# Substitutions in a minibinder against an HTH hxlR-type protein

The target is an HTH hxlR-type domain-containing protein from Gammaproteobacteria.

Target sequence: MAKQEALRTSECPVARTVELIGERWCLMIIREAFDDVRRFSDFQKNLGLAKNILASRLKLLVEVGVLESCPASDGSAYKEYLLTERGRAVFPIVVAMRQWGERYLFEKGEIHSVLLDNTNGEPLPELAVYSARGERLDPADCHRQRVIAGNRADQASSILK

Starting binder sequence: MRELSPDGRRILERVRELRAAYGRRPTQEEANAVFQAIEAEGFDVDLLDAEEIVAIDEFMKAN

Co-folded model of the target and the binder:
């Protein structure tokens, strides 16, 4: 409870991201949504989840604005779950997870699924981090700067409230 | 609590009837069987949004 609230208001953007979408099934639901899976029953079939678990995760993703619940476009009363703009923006995170898994989690010669570029039929190139001048950066080339105490005045004012 | 859709209310009433037969809080397996029975009766989970499914699950597990 209190620990989870601290993550949502953390100065660390990674902590906030993990709080919103970092749960195992939230990430898998987002991955399925990129394959145009839209209906509760199809998510359940593909992921093998109990209904209550799947419903809890879908509810969360709608609450945080990653998915939206919409009536089916065919005019029926069926509900569909569609990626929002915020949800579509998760795509590079999913690709990075895929590429890391491909490199480290499969044995030599073990077959896995592939993600292909529709324009040329080839797997996506490796994601990498670049400087503003186009130079590839490694972790040792970066550091995290924490929030300076003077810049936390708004946090102090919320305490006075 | 927000009101359920008409389909959600129909399903909750069926859940209430089935839960009454247990005389106690159902196990997770028993709760799953209730959803399976409801689907076998022709109810379609795709007619409910996730918030409604969560509310029904919470009702089933209360007390």
């Amino acid at each position: 409870m209190a620990k989870q609230e601290a993550l949502r208001t953390s100065e660390c953007p990674v902590a906030r991201t993990v709080e919103l979408i970092g749960e195992r099934w939230c990430l898998m639901i987002i991955r399925e949504a990129f394959d145009d899976v839209r209906r509760f029953s199809d998510f359940q079939k593909n992921l093998g989840l109990a209904k209550n678990i799947l419903a809890s995760r879908l509810k969360l993703l709608v609450e945080v604005g990653v998915l939206e619940s919409c009536p089916a476009s065919d005019g029926s009363a069926y509900k569909e779950y569609l990626l929002t703009e915020r949800g579509r923006a998760v795509f590079p995170i999913v690709v990075a997870m895929r590429q890391w898994g491909e490199r480290y989690l499969f044995e030599k010669g073990e077959i896995h699924s592939v993600l292909l570029d529709n324009t040329n039929g080839e797997p996506l190139p490796e994601l990498a981090v670049y400087s503003a001048r186009g130079e590839r950066l490694d972790p040792a080339d970066c550091h995290r700067q924490r929030v300076i105490a003077g810049n936390r005045a708004d946090q102090a004012s919320s305490i006075l409230k | 609590m927000r009101e359920l859709s008409p389909d959600g209310r129909r399903i909750l009433e069926r859940v209430r009837e089935l839960r009454a037969a247990y005389g106690r809080r159902p196990t997770q397996e028993e709760a799953n069987a209730v959803f399976q029975a409801i689907e076998a009766e022709g109810f379609d989970v795709d007619l409910l949004d996730a918030e409604e499914i969560v509310a029904i699950d919470e009702f089933m597990k209360a007390n």

Every structure and every effect on binding described here is a computed prediction, not a measurement.

## L48G

Binder loop residue L48, which only grazes target K79 and Y81, becomes glycine. Predicted binding is weaker than for the starting design, which remains the template, the design on which variants are built. The variant cannot be placed confidently on the target. Since leucine makes so little contact, the likelier cost is that glycine loosens the loop.

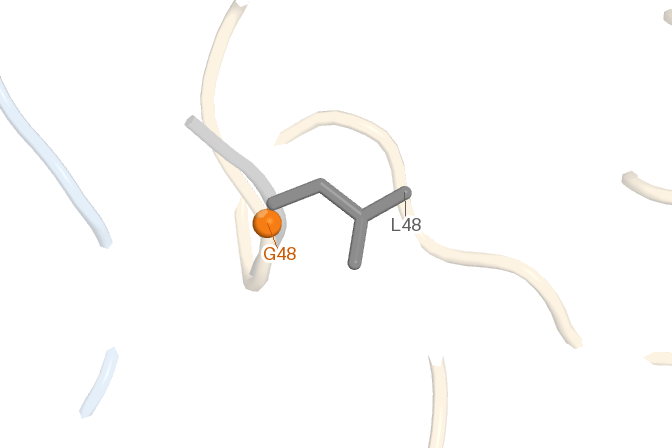
Close-up of L48G, with the old side chain gray and the new residue orange; target residues, blue elsewhere, are too distant to be drawn. The close-ups each come from a single predicted structure, whose polar contacts are dashed; only those that persist from model to model count as bonds in the text.

## L48D/A50P

Here L48 becomes aspartate, and A50, in the binder's third helix, becomes proline. The alanine nestles against target A55, L58, K59 and Y81, and its backbone hydrogen-bonds to Y81. The pair is predicted to destabilize the complex severely, and no reliable binding mode emerges. Proline's missing amide hydrogen or the new loop charge could be responsible, but this variant cannot separate them.

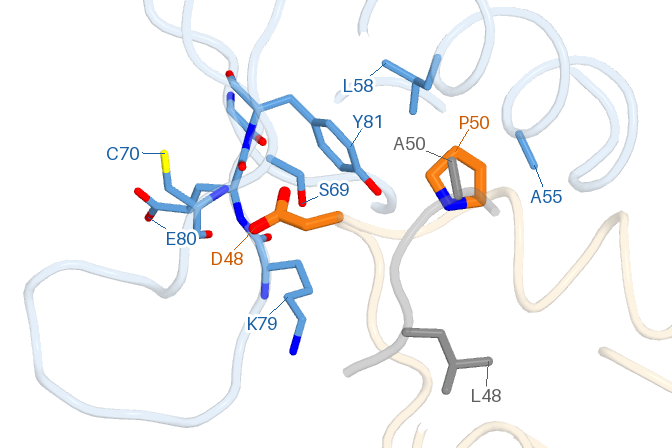
L48D/A50P laid onto the template's pose, with target residues including A55, L58, K79 and Y81.

## D46Q

Glutamine replaces binder D46, a loop residue lying against target R39, S41 and Y78. The aspartate hydrogen-bonds to S41 and to the target backbone at F40 and S41, while its own backbone pairs with that of K79. Predicted binding is reduced, and the binder's placement becomes uncertain. A short carboxylate is well suited to accepting hydrogen bonds from backbone amides, and the longer, neutral glutamine probably cannot reproduce that fit.

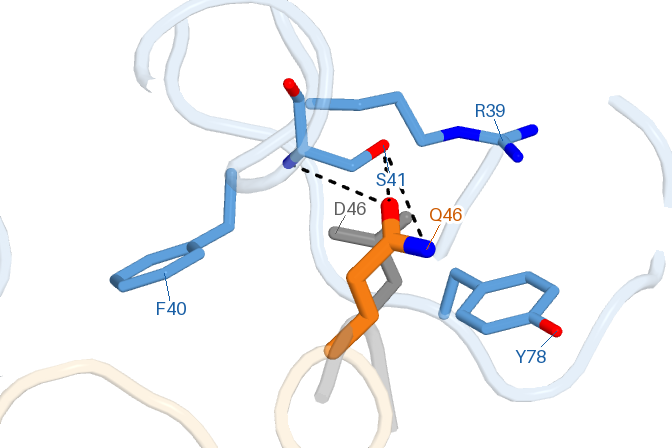
D46Q beside target R39, F40, S41 and Y78.

## L47V

Binder L47, which rests on the target loop residues A77 and Y78, is shortened to valine. The modelled interface improves, and this variant becomes the template. V47 touches only Y78, but contacts form elsewhere: binder Q28 meets target I53, binder N32 meets target A50, and binder D46 forms a salt bridge with target K51. Meanwhile, binder V45 leaves target F40, and D46 loses its bonds to the target backbone at F40 and S41. The branched valine may reshape the loop and bring the second helix closer to the target.

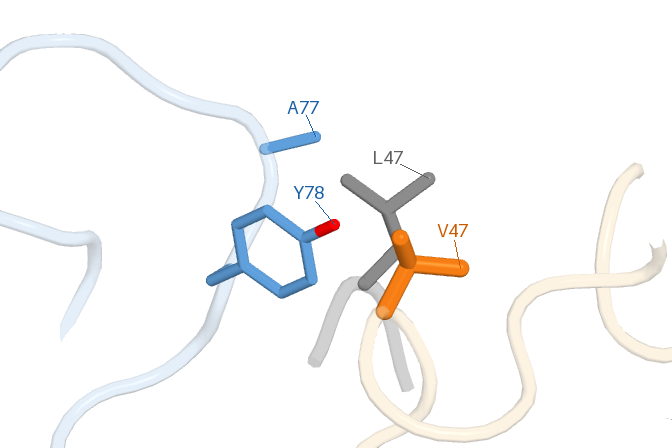
L47V next to target A77 and Y78.

## N32D

In the binder's second helix, N32, now touching target A50, is changed to aspartate. Predicted binding is weaker. D32 still reaches that alanine, but binder Q28 loses target I53. The two side chains are nearly the same shape, so the likely problem is the added charge or the loss of a hydrogen-bond donor.

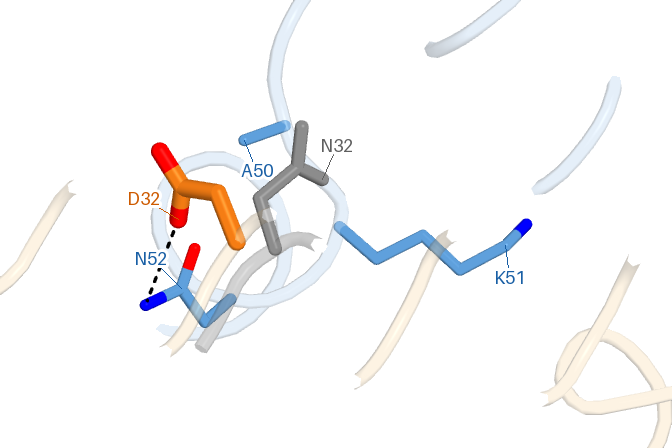
N32D with target A50, K51 and N52.

## P26F

Phenylalanine takes the place of P26, a binder loop residue with no consistent target contact. The substitution is predicted to stabilize the complex and joins L47V in the template. F26 has no consistent contact either; binder V47 gains target A77, while binder Q28 loses target I53. These small shifts do not explain the gain, which may be an indirect effect on the binder's shape.

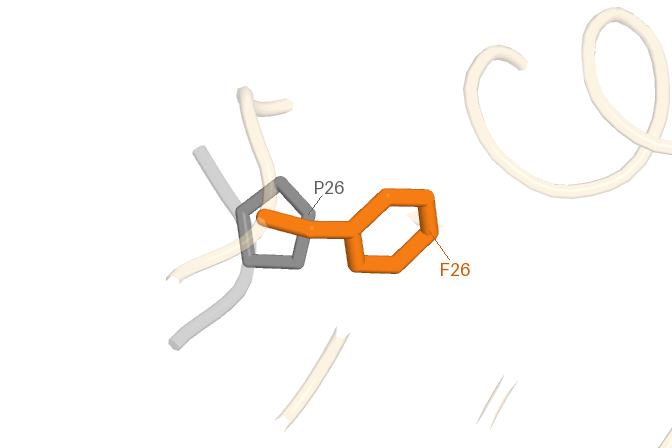
P26F, with no target residue near enough to be drawn.

## A50D

Binder A50, seated against target A55, K59 and Y81, becomes aspartate. The modelled interface deteriorates sharply, leaving no dependable docking arrangement. A nearby lysine might seem to invite an acid, but this site appears to be a snug recess suited to a methyl group. Aspartate would crowd it and would have to shed water to enter.

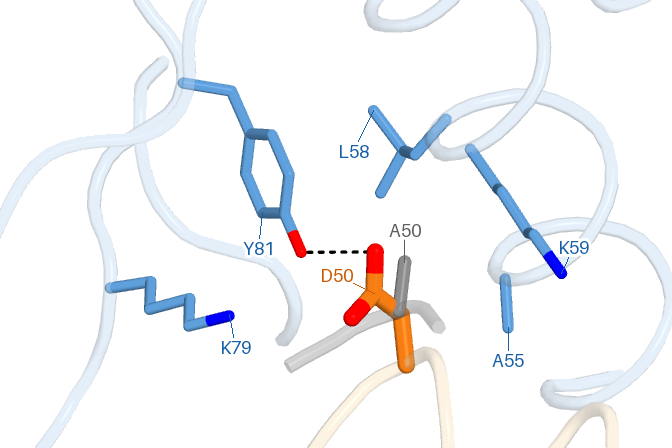
A50D among target A55, L58, K59, K79 and Y81.

## D44M/V47L

This variant puts methionine at binder D44, which touches and hydrogen-bonds to target Y78, and restores leucine at V47, which touches target A77. Predicted binding is essentially unchanged, so the template is kept. M44 only brushes Y78, L47 covers both A77 and Y78, and binder F35 loses target K51. The D44 hydrogen bond seems dispensable, although opposing effects of the two substitutions could cancel.

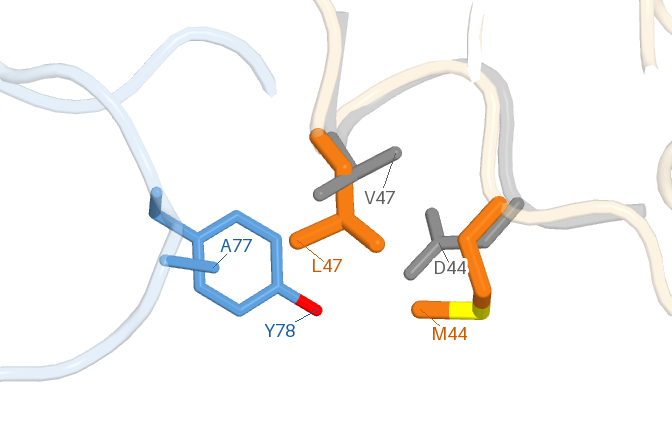
D44M/V47L alongside target A77 and Y78.

## F35Q/D57N

Binder F35, lying against target K51 from the second helix, becomes glutamine. Binder D57, which touches and hydrogen-bonds to target N52 from the third helix, becomes asparagine. Predicted binding is greatly reduced, and the binder has no well-defined position. Losing the aromatic surface, weakening the hydrogen bond, or both could account for this.

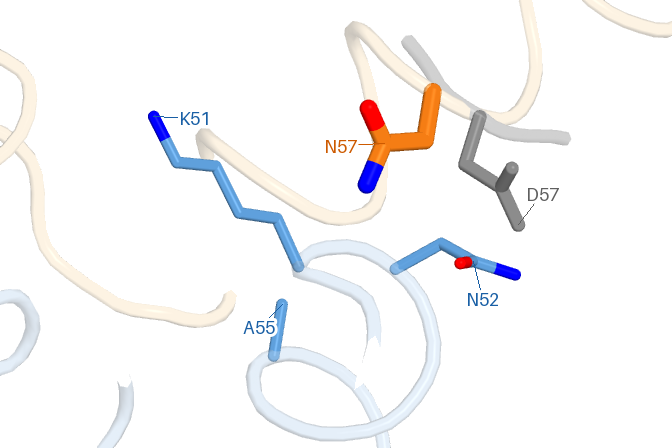
The D57N substitution with target K51, N52 and A55.

## N32Y

Tyrosine replaces binder N32, which in this template touches target A50 and also hydrogen-bonds to the backbone of target K51. The change is predicted to destabilize the complex. Y32 keeps the alanine contact but lacks the hydrogen bond, and binder F35 comes away from K51. Together with N32D, this suggests a preference for a small, neutral side chain that can bond to the target backbone.

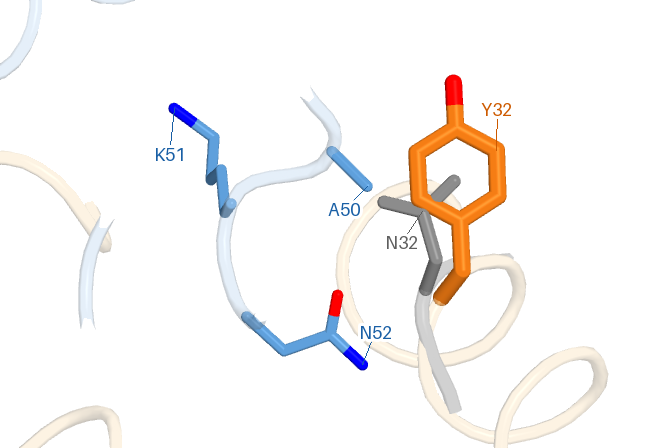
N32Y near target A50, K51 and N52.

## F35S

Binder F35, the aromatic partner of target K51, is now changed alone, to serine. Predicted binding is much weaker. S35 hardly reaches the lysine, and binder D46 loses its salt bridge to it. Binder N32 and D44 also stop resting on target A50 and Y78, respectively, and new contacts with target N52 and F40 do not compensate. Lysine has a long hydrocarbon stem beneath its charge, and covering that stem is probably the ring's contribution.

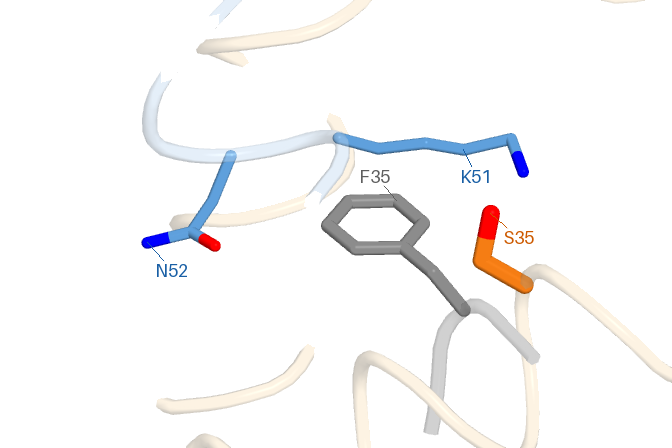
F35S beside target K51 and N52.

## E51L

On the third helix, binder E51 lies against target K59 and is replaced by leucine. The modelled interface deteriorates badly, with no trustworthy placement of the binder. Although the template shows no salt bridge here, glutamate may offer a favorable charge near the lysine. Acidic residues also tend to stabilize the start of a helix, and leucine would supply neither benefit.

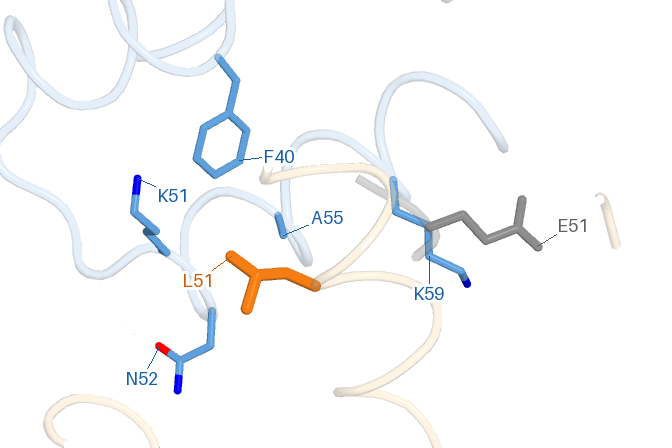
E51L superimposed on the template's pose, with target F40, K51, N52, A55 and K59.

## N32D/A50P

Two earlier substitutions are combined. Binder N32 contacts target A50 and the K51 backbone, while binder A50 sits against target A55, K59 and Y81. Predicted binding is strongly reduced. Both new residues keep their packing partners, but D32 lacks the hydrogen bond to K51 and P50 lacks the one to Y81. Binder V54 also leaves target K59, though binder D49 gains a salt bridge with target K79 and binder I53 reaches target K51. The lost hydrogen bonds are a plausible cause, but proline's share is uncertain without a variant carrying it alone.

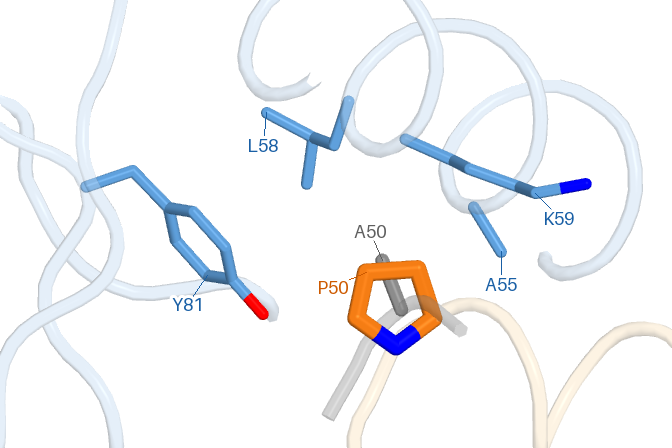
The A50P substitution with target A55, L58, K59 and Y81.

## E13A/V45L

Binder E13, in the first helix and without lasting target contact, becomes alanine, while loop residue V45, touching target K51, becomes leucine. Predicted binding is stronger, and both substitutions enter the template. L45 spans target F40 and K51, and binder D46 regains hydrogen bonds to target S41 and the backbone of F40 and S41. In exchange, D46 gives up its salt bridge and binder D44 releases target Y78. Leucine's longer reach is a reasonable explanation, but a contribution from the helix-favoring A13 cannot be excluded.

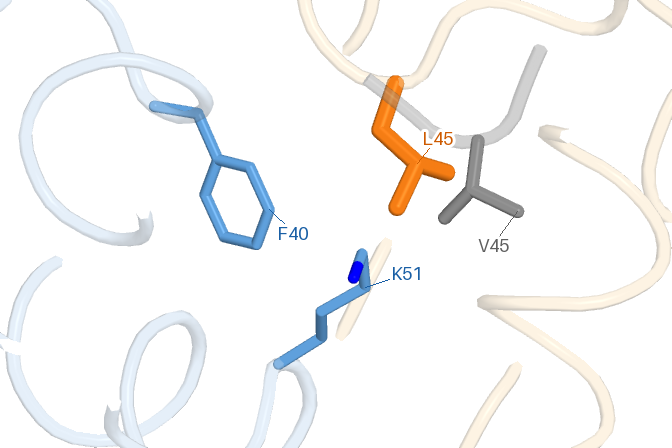
The V45L substitution with target F40 and K51.

## D49E

Binder loop residue D49, in only glancing contact with target S69, K79 and Y81, is lengthened to glutamate. Predicted binding is about the same, and the template retains aspartate. E49 hydrogen-bonds to S69 and leans on K79, while binder V54 gains target S56. Added contacts need not help, perhaps because ordering a flexible side chain and displacing its water offset the gain.

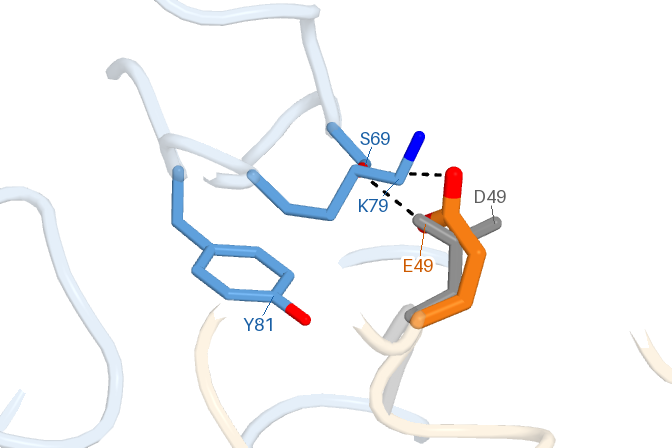
D49E with target S69, K79 and Y81.

## L45A

Binder L45, lying against target F40 and K51, is trimmed to alanine. This is predicted to destabilize the complex substantially. A45 retains F40 but not K51, binder N32 loses its hold on target A50 and K51, and binder Q28 rearranges against target N52. Alanine, valine and leucine together suggest that this position benefits from enough nonpolar bulk to bridge F40 and K51.

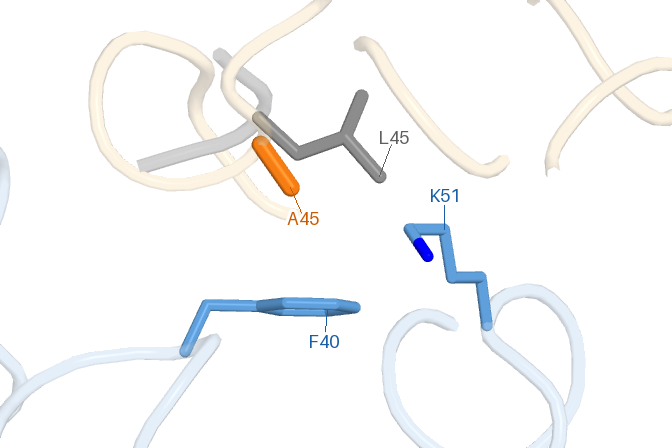
L45A beside target F40 and K51.

## What this target wants from a binder

The best design is E13A/P26F/V45L/L47V, whose predicted binding is much stronger than that of the starting design.

Final binder sequence: MRELSPDGRRILARVRELRAAYGRRFTQEEANAVFQAIEAEGFDLDVLDAEEIVAIDEFMKAN

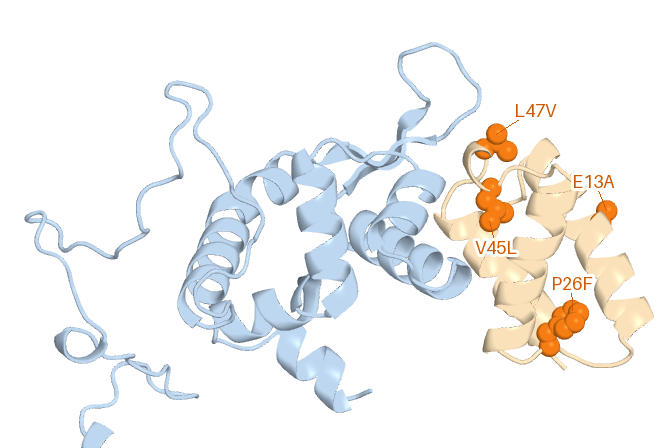
The whole final complex, with the target pale blue, the binder pale orange and side chains that differ from the start as orange spheres.

The predictions favor a binder that surrounds target K51: an aromatic ring at binder position 35, a leucine at 45 that also reaches target F40, and an asparagine at 32 bonding to the lysine's backbone. Binder E39 adds a salt bridge, though no variant tests it.

In the binder loop, they favor aspartate at 46 for hydrogen bonds to target F40 and S41, and leucine over glycine at 48. Valine suits position 47, against target A77 and Y78, although leucine does about as well when paired with M44. Binder positions 44 and 49 appear more tolerant.

On the third helix, the preference is for a small alanine at 50, fitted against target A55, L58, K59 and Y81, and glutamate at 51 beside target K59. Binder I53 and V54 provide nonpolar cover for target A55, and binder D57 hydrogen-bonds to target N52, but none of these is tested alone. Away from the interface, phenylalanine is favored over proline at 26 for reasons the contacts do not reveal.

The predictions argue against shrinking binder residues 35 or 45, putting glutamine at 46 or leucine at 51, adding negative charge or bulk at 32, and placing aspartate, or probably proline, at 50.